# A helical minibinder against a bacterial Fido domain

The target was a bacterial Fido domain-containing protein, and the binder was a helical miniprotein of 70 residues.

Target sequence: MNEPKWLKHNVVSHVHNLLLAEHGGPAGVRDESLLHSALDRPKNKFSYEPHCSLHEMAAAYTFGIARNHPFVDGNKRTAFVCGALFLELNGFVVTASEADTVVAMESVAAGNLDESQLADWFRSNSVDS

Starting binder: MNETLERFKRASEAGQDPQVLLLAVARNEEVTEEMLAFAREHRGQRVADAAEEAWEALMEQIREDAEEDQ

Modelled complex:
Amino acid sequence: MNEPKWLKHNVVSHVHNLLLAEHGGPAGVRDESLLHSALDRPKNKFSYEPHCSLHEMAAAYTFGIARNHPFVDGNKRTAFVCGALFLELNGFVVTASEADTVVAMESVAAGNLDESQLADWFRSNSVDS
Amino acid sequence: MNETLERFKRASEAGQDPQVLLLAVARNEEVTEEMLAFAREHRGQRVADAAEEAWEALMEQIREDAEEDQ
């Protein structure tokens, strides 16, 4: 399979700033190393898992950011938007309602939805464009 | 006719309008002055400025990726 289009660090930073402007909360990256680690997670998955799907890599973005907590605030929202944006750059349309998204992200944060289950969630909530 | 604008309006009521602008760009859709004006009116200048900055960053990535694929 072709290598997917990866999110660049500056795009993720701008996404985070936009979500803070919309929803409030203090600015800043709490830990740059944890941010880089979260953004590397889907690339590492692609490198080591030859059958990895785009939905699994989207889940790696979302799960990595939500669990690593690299920002001072806005981690859950940024986590979701990054996974969704990755899928959309790579030929899918995310179809989830806001209500379903909130439930999924709260479950991830609580430890009640693991990365594989999140990949299945993205698969169920996206369509090939 | 402008499904992206309608999605943006619905998302604005739900607090997700910045996401719609980013998704429009990811689909190679034009972010219009009407969409930015709607954001300024309903979400404020700070949100509209931040959305435009995110849009510009994403557009630059898309251009760079297209050049690498040539």

The site was largely helical. Target V11, H14, L18 and A21 lined one helix beside the hydrophobic V81, L85 and L89, with K5, K8, E22 and E88 supplying charge around them. The binder covered this surface mainly with its helices 2 and 4.

All structures and binding effects described here were inferred by computation, not observed. Each mutant was built from and compared with the parent sequence, meaning the best binder up to that point. Substitutions always refer to the binder.

## 1. L22->A, R27->A, E53->P

This mutant scored below the starting binder. In helix 2, the alanines gave up the packing of L22 against target L18 and the salt bridge from R27 to target E88. Position 53, in helix 4, only grazed target H14 before and after. The lost helix 2 contacts offered a plausible explanation.

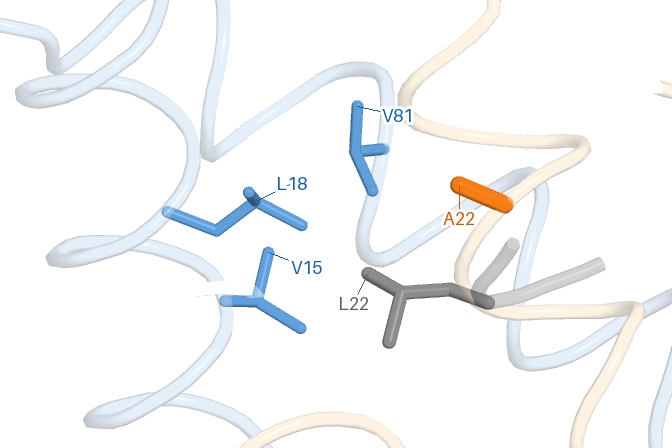
Binder L22->A near target V15, L18 and V81, with the old side chain gray, the new one orange and target residues blue. Here and below, any dashes link polar atoms that lie close in one sampled model; a bond that most other predictions lack is treated as absent in the text.

## 2. G15->I, Q19->R, A50->H

These substitutions were predicted to be deleterious. Binder R19 reached target F80 as well as V81, and binder H50 spread from target L18 onto N17 and A21, while loop position 15 stayed free. The added contacts did not explain the decline, although fitting larger polar groups against hydrophobic surface may have carried a cost.

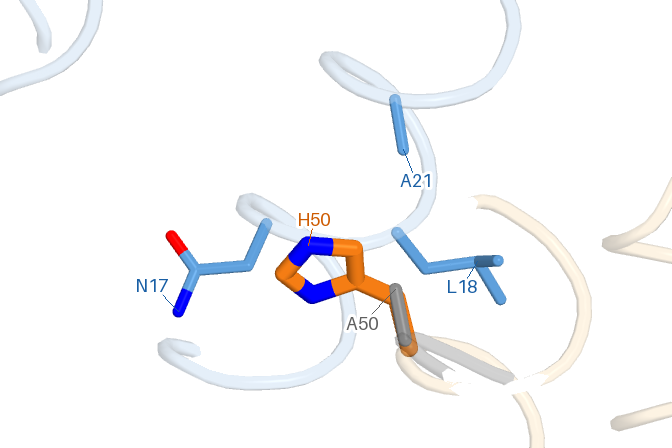
Binder A50->H beside target N17, L18 and A21.

## 3. P18->I, V25->A, W55->L

The mutant outperformed the starting binder in silico and became the parent sequence. In helix 2, P18 had rested on target L18 and E22, whereas I18 only brushed E22. Binder positions 25 and 55 made no lasting target contact.

Nearby, binder D17 gained a salt bridge to target R77 and binder Q19 settled against target L18 and L19, although the salt bridge to target E88 disappeared. Together the substitutions may have reseated helix 2.

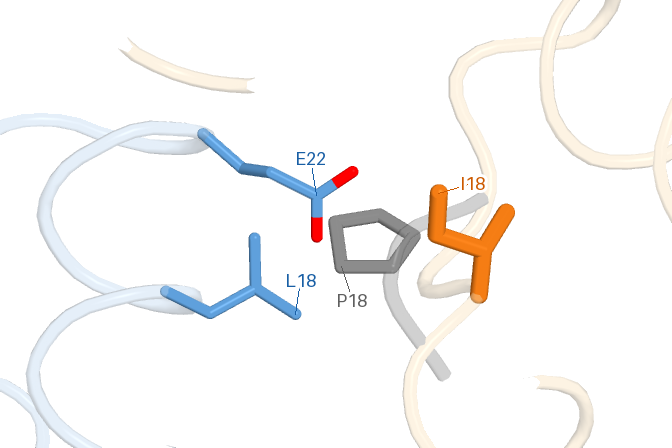
Binder P18->I with target L18 and E22.

## 4. A54->I, E64->A, D69->E

This helix 4 combination was predicted to diminish binding greatly. Where A54 had met only target H14, isoleucine also pressed on V15 and L18. Binder A64 lost the salt bridge to target K8, while E69 preserved the one to target K5. Crowding at position 54, the missing charge pair, or both could have been responsible.

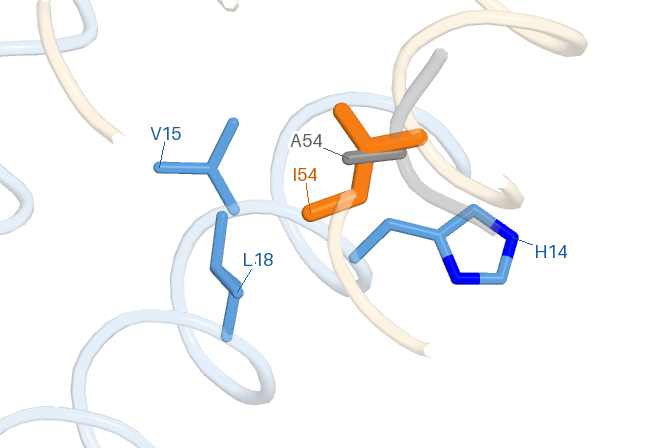
Binder A54->I against target H14, V15 and L18.

## 5. R43->H, E53->S, D69->Q

The set was predicted to be neutral and was not carried forward. Salt bridges from binder R43, in helix 3, to target E22 and from binder D69 to target K5 both vanished, and S53 scarcely reached target H14. Either these interactions mattered little, or new helix 2 packing on target L18, A84 and E88 compensated.

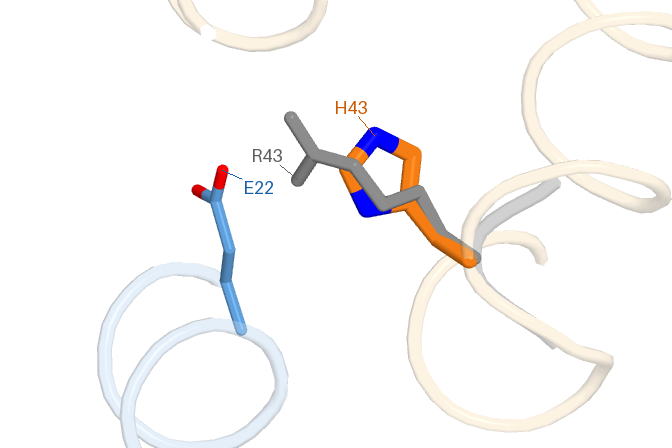
Binder R43->H near target E22.

## 6. Q16->N, A50->I, A57->K

The mutant scored far below the parent sequence. Binder loop position 16 still met target E98, and position 50 still met target L18, but K57 lost target V11 while retaining H14. Binder D17 also lost its polar links to target H23 and R77. Larger side chains in place of the two alanines may have hindered the close approach of helix 4.

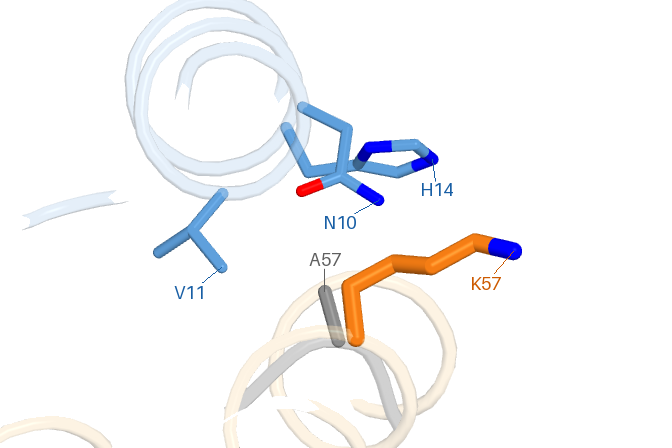
Binder A57->K beside target N10, V11 and H14.

## 7. Q19->A, L23->Q, E53->P

These substitutions were predicted to boost binding, and all three entered the parent sequence. Binder A19 stayed against target L18 and L19, giving up V81 and a hydrogen bond to E22. Binder Q23 left target L85 but kept E88 and L89, a partly charged surface that may suit glutamine. Proline preserved the packing on target H14, suggesting it had not been the main liability in mutant 1.

Elsewhere, binder R7 reached target V93, binder I18 met target L18, and binder Q16 hydrogen-bonded to the backbone of target A96. No single substitution could be credited.

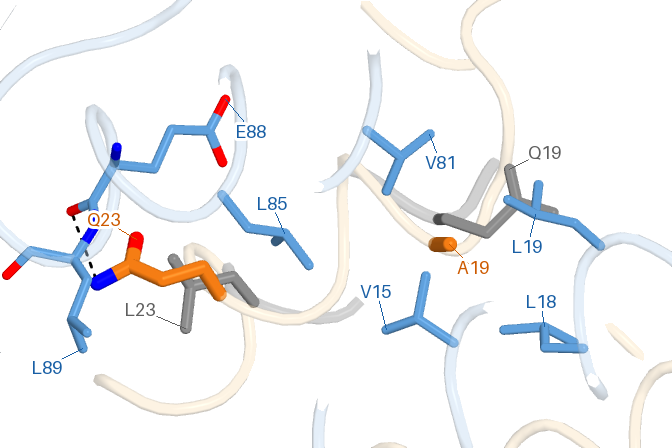
Binder Q19->A and L23->Q with target V15, L18, L19, V81, L85, E88 and L89.

## 8. Q23->L, A24->S, A54->V

In silico, this mutant underperformed the new parent sequence. Leucine at binder position 23 kept the same partners, target E88 and L89, and position 24 remained marginal. Binder V54 extended beyond target H14 to V15 and L18, while contacts with target V93 and A96 were lost. As in mutant 4, a branched residue at 54 may have shifted the fit.

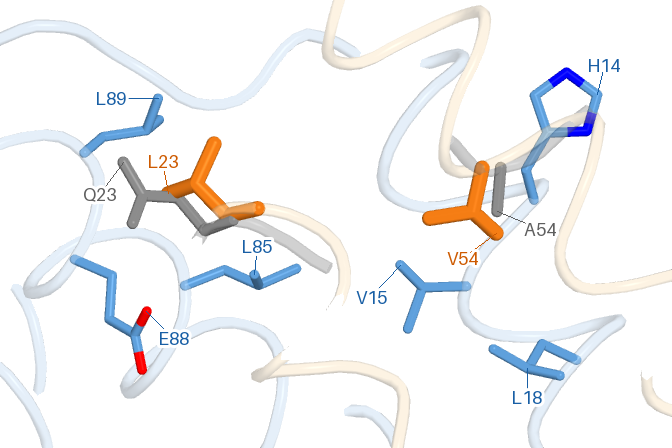
Binder Q23->L and A54->V with target H14, V15, L18, L85, E88 and L89.

## 9. L22->I, A24->S, D65->N

The predicted effect was deleterious. Binder I22 only skimmed target V15 and L18, and S24 had no stable partner. Near the end of helix 4, N65 still lay against target K5 but lacked the negative charge of aspartate, which may have weakened the attraction. Contacts with target A84 and A96 also disappeared.

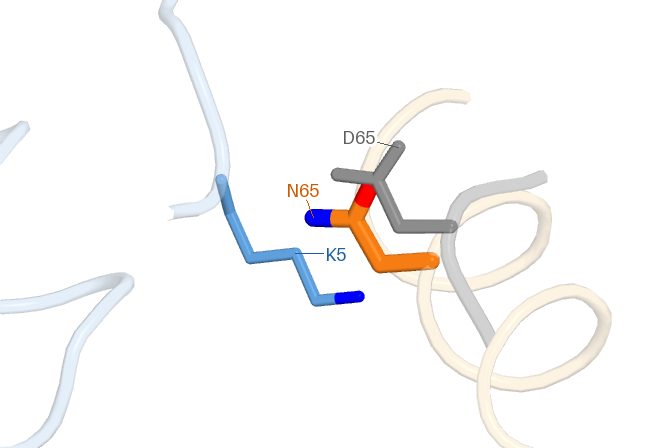
Binder D65->N next to target K5.

## 10. E33->R, A54->V, D65->N

A large loss of binding was predicted. Binder position 33, in helix 3, stayed off the interface. Binder V54 again spread onto target V15 and L18, and N65 again removed a charge beside target K5, while contacts with target L19, V93 and A96 were lost. The two suspected penalties may have combined, though an indirect effect of R33 remained possible.

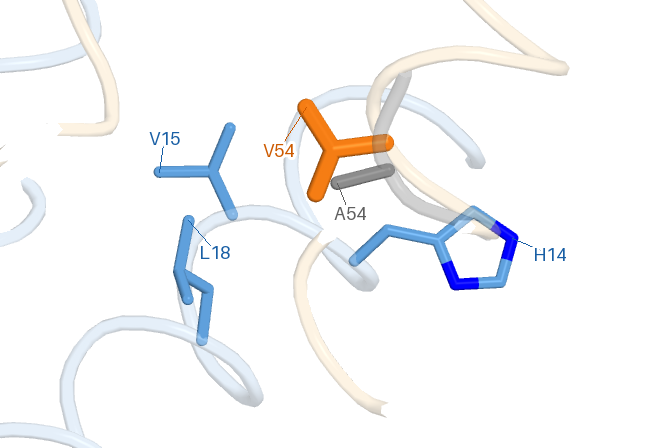
Binder A54->V against target H14, V15 and L18.

## 11. R7->T, G15->K, A50->I

This mutant scored far below the parent sequence. It could not be placed reliably on the target, so its contacts were unknown. Previously, R7 in binder helix 1 had touched target V93, G15 had grazed target E98, and A50 had sat on target L18. Excess bulk at position 50 would be consistent with mutants 2 and 6.

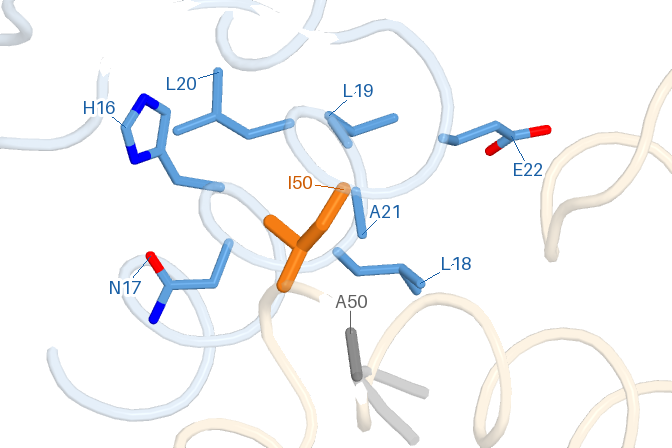
Binder A50->I, overlaid on the parent's pose, near target N17, L18, A21 and their neighbours.

## 12. V47->A, A57->R, D65->V

These helix 4 substitutions were predicted to be strongly deleterious, and no dependable binding arrangement emerged. They shortened the side chain that had covered target A21 and E22, put a long cation where alanine had met target V11, and removed the acid beside target K5. Any of these could have unsettled the helix's fit.

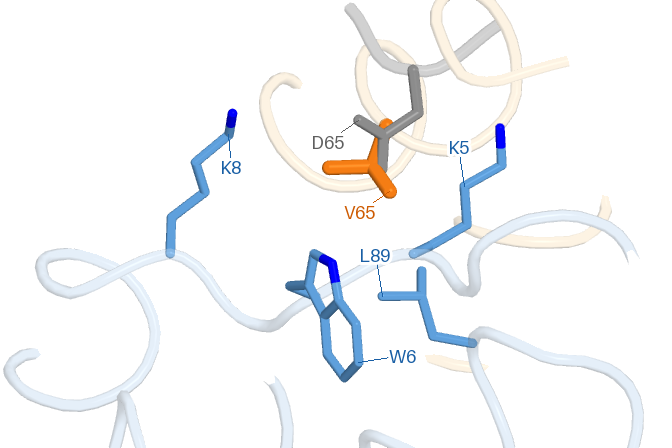
Binder D65->V, superimposed on the parent's pose, with target K5, W6, K8 and L89.

## 13. Q61->Y, E64->I, D69->N

The mutant underperformed severely in silico, and its position on the target was uncertain. In the parent sequence, Q61 had hydrogen-bonded to the backbone of target W6 and K8, E64 had brushed target K8, and D69 had paired with target K5. Tyrosine cannot reproduce the donor and acceptor geometry of an amide. Because mutant 5 had tolerated losing the D69 salt bridge, position 61 was the likeliest cause.

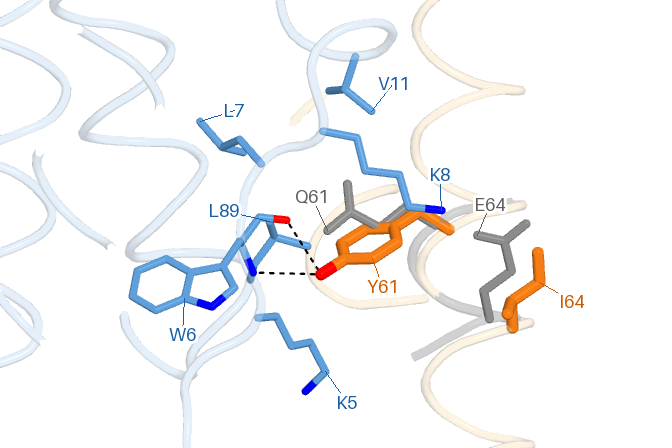
Binder Q61->Y and E64->I with target K5, W6, L7, K8, V11 and L89.

## 14. Q16->T, D17->Y, I18->Y

The mutant scored about level with the parent sequence, which was retained. The binder loop lost its hydrogen bonds to target V94, A96 and H23, while Y18 kept the packing on target L18. Removing binder D17 also relieved its proximity to the acidic target E22 and E98, and binder R27 regained its salt bridge to target E88. Gains and losses may have cancelled.

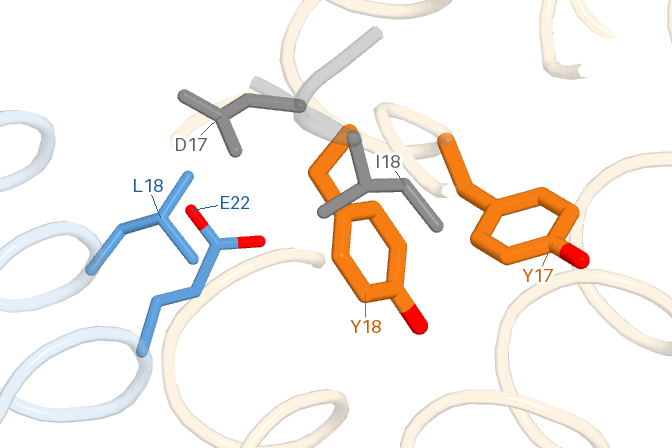
Binder D17->Y and I18->Y near target L18 and E22, with the parent overlaid on the mutant's pose.

## 15. L22->M, P53->D, D69->E

Binding was predicted to diminish sharply. Binder M22 made only glancing contact with target V15 and L85, D53 largely withdrew from target H14, and E69 kept the salt bridge to target K5. The hydrogen bond to target A96 was among the losses elsewhere. These modest changes did not readily explain so large a decline.

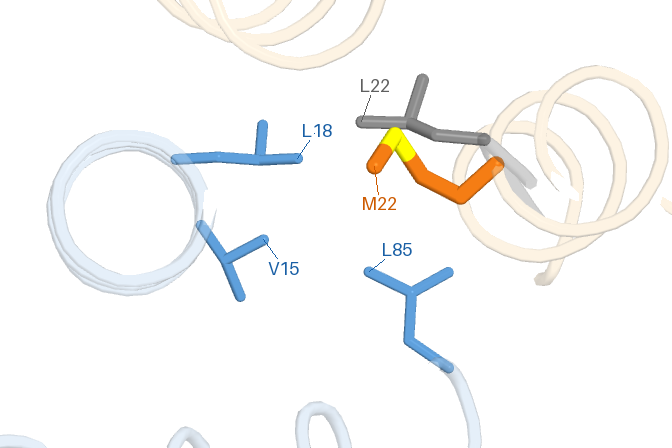
Binder L22->M among target V15, L18 and L85.

## 16. V20->A, A50->W, L58->M

This combination scored far below the parent sequence and gave no trustworthy model of the complex. Binder V20 had covered target V81 and A84, whereas L58 had only grazed target V11. Alanine probably reduced the hydrophobic packing of helix 2, and tryptophan was probably too large for the space A50 had occupied against target L18.

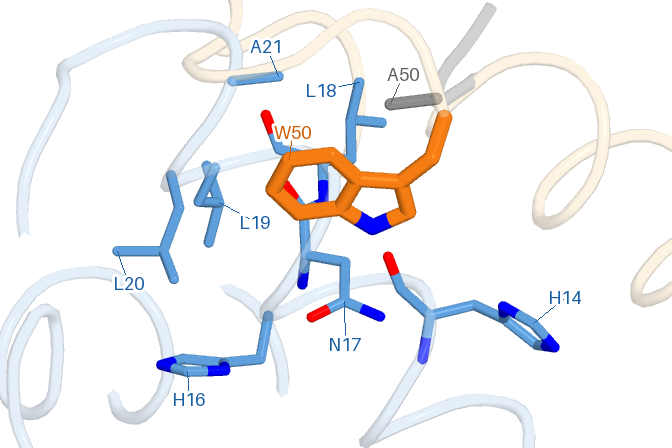
Binder A50->W, overlaid on the parent's pose, near target H14, N17, L18 and A21.

## 17. I18->F, Q23->L, D65->N

The three substitutions were predicted to be highly deleterious. Binder F18 kept its backbone hydrogen bond to target E22 but packed there instead of on target L18. Binder L23 lost target L89, and N65 remained beside target K5 without a charge. Contacts with target V81, V93 and A96 also went, suggesting a broadly poorer fit.

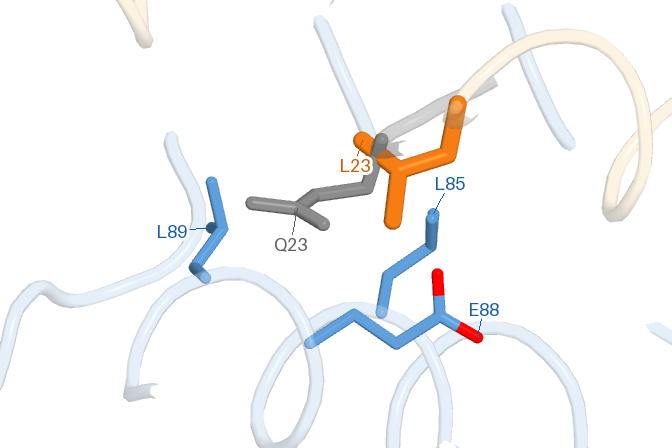
Binder Q23->L beside target L85, E88 and L89.

## 18. D17->E, A50->I, D65->I

The mutant underperformed by a wide margin in silico, with no reliable placement on the target. Binder D17 had hydrogen-bonded to target H23 near the acidic E22 and E98, and glutamate kept that charge on a longer arm. The other substitutions repeated two suspected liabilities: bulk facing target L18 and loss of an acid beside target K5.

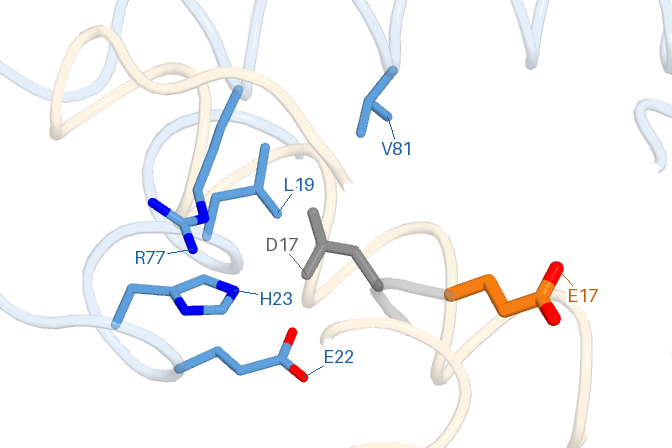
Binder D17->E, superimposed on the parent's pose, with target L19, E22, H23, R77 and V81.

## The resulting design

Mutant 7 was the best overall, scoring far above the starting binder with a confidently predicted interface. It carried P18->I, V25->A and W55->L from mutant 3, together with Q19->A, L23->Q and E53->P.

Final binder: MNETLERFKRASEAGQDIAVLLQAAARNEEVTEEMLAFAREHRGQRVADAAEPALEALMEQIREDAEEDQ

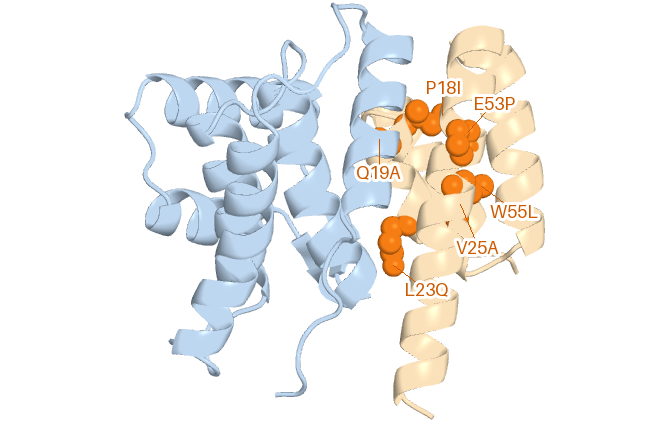
The whole final complex, with the target pale blue, the binder pale orange and side chains that differ from the start as orange spheres.

## What the target wants from a binder

The predictions favored small side chains where binder helix 4 crossed target V11, H14 and L18, specifically alanine at 50, 54 and 57. Every mutant that enlarged one of these scored lower, even when it added contacts, although none of the substitutions was tested alone. Farther along, they favored an amide at 61 for the backbone of target W6 and K8, and aspartate at 65 beside target K5.

On binder helix 2, the preferred combination placed nonpolar I18, A19 and V20 against target L18, L19, V81 and A84, kept leucine at 22, and offered polar Q23 to target E88 and L89. The binder's loop contacts at 16 and 17 and its salt bridges at 43 and 69 appeared more replaceable. The changes most consistently disfavored in the predictions were adding bulk to the alanine face of helix 4, replacing binder L22 and removing the negative charge at 65.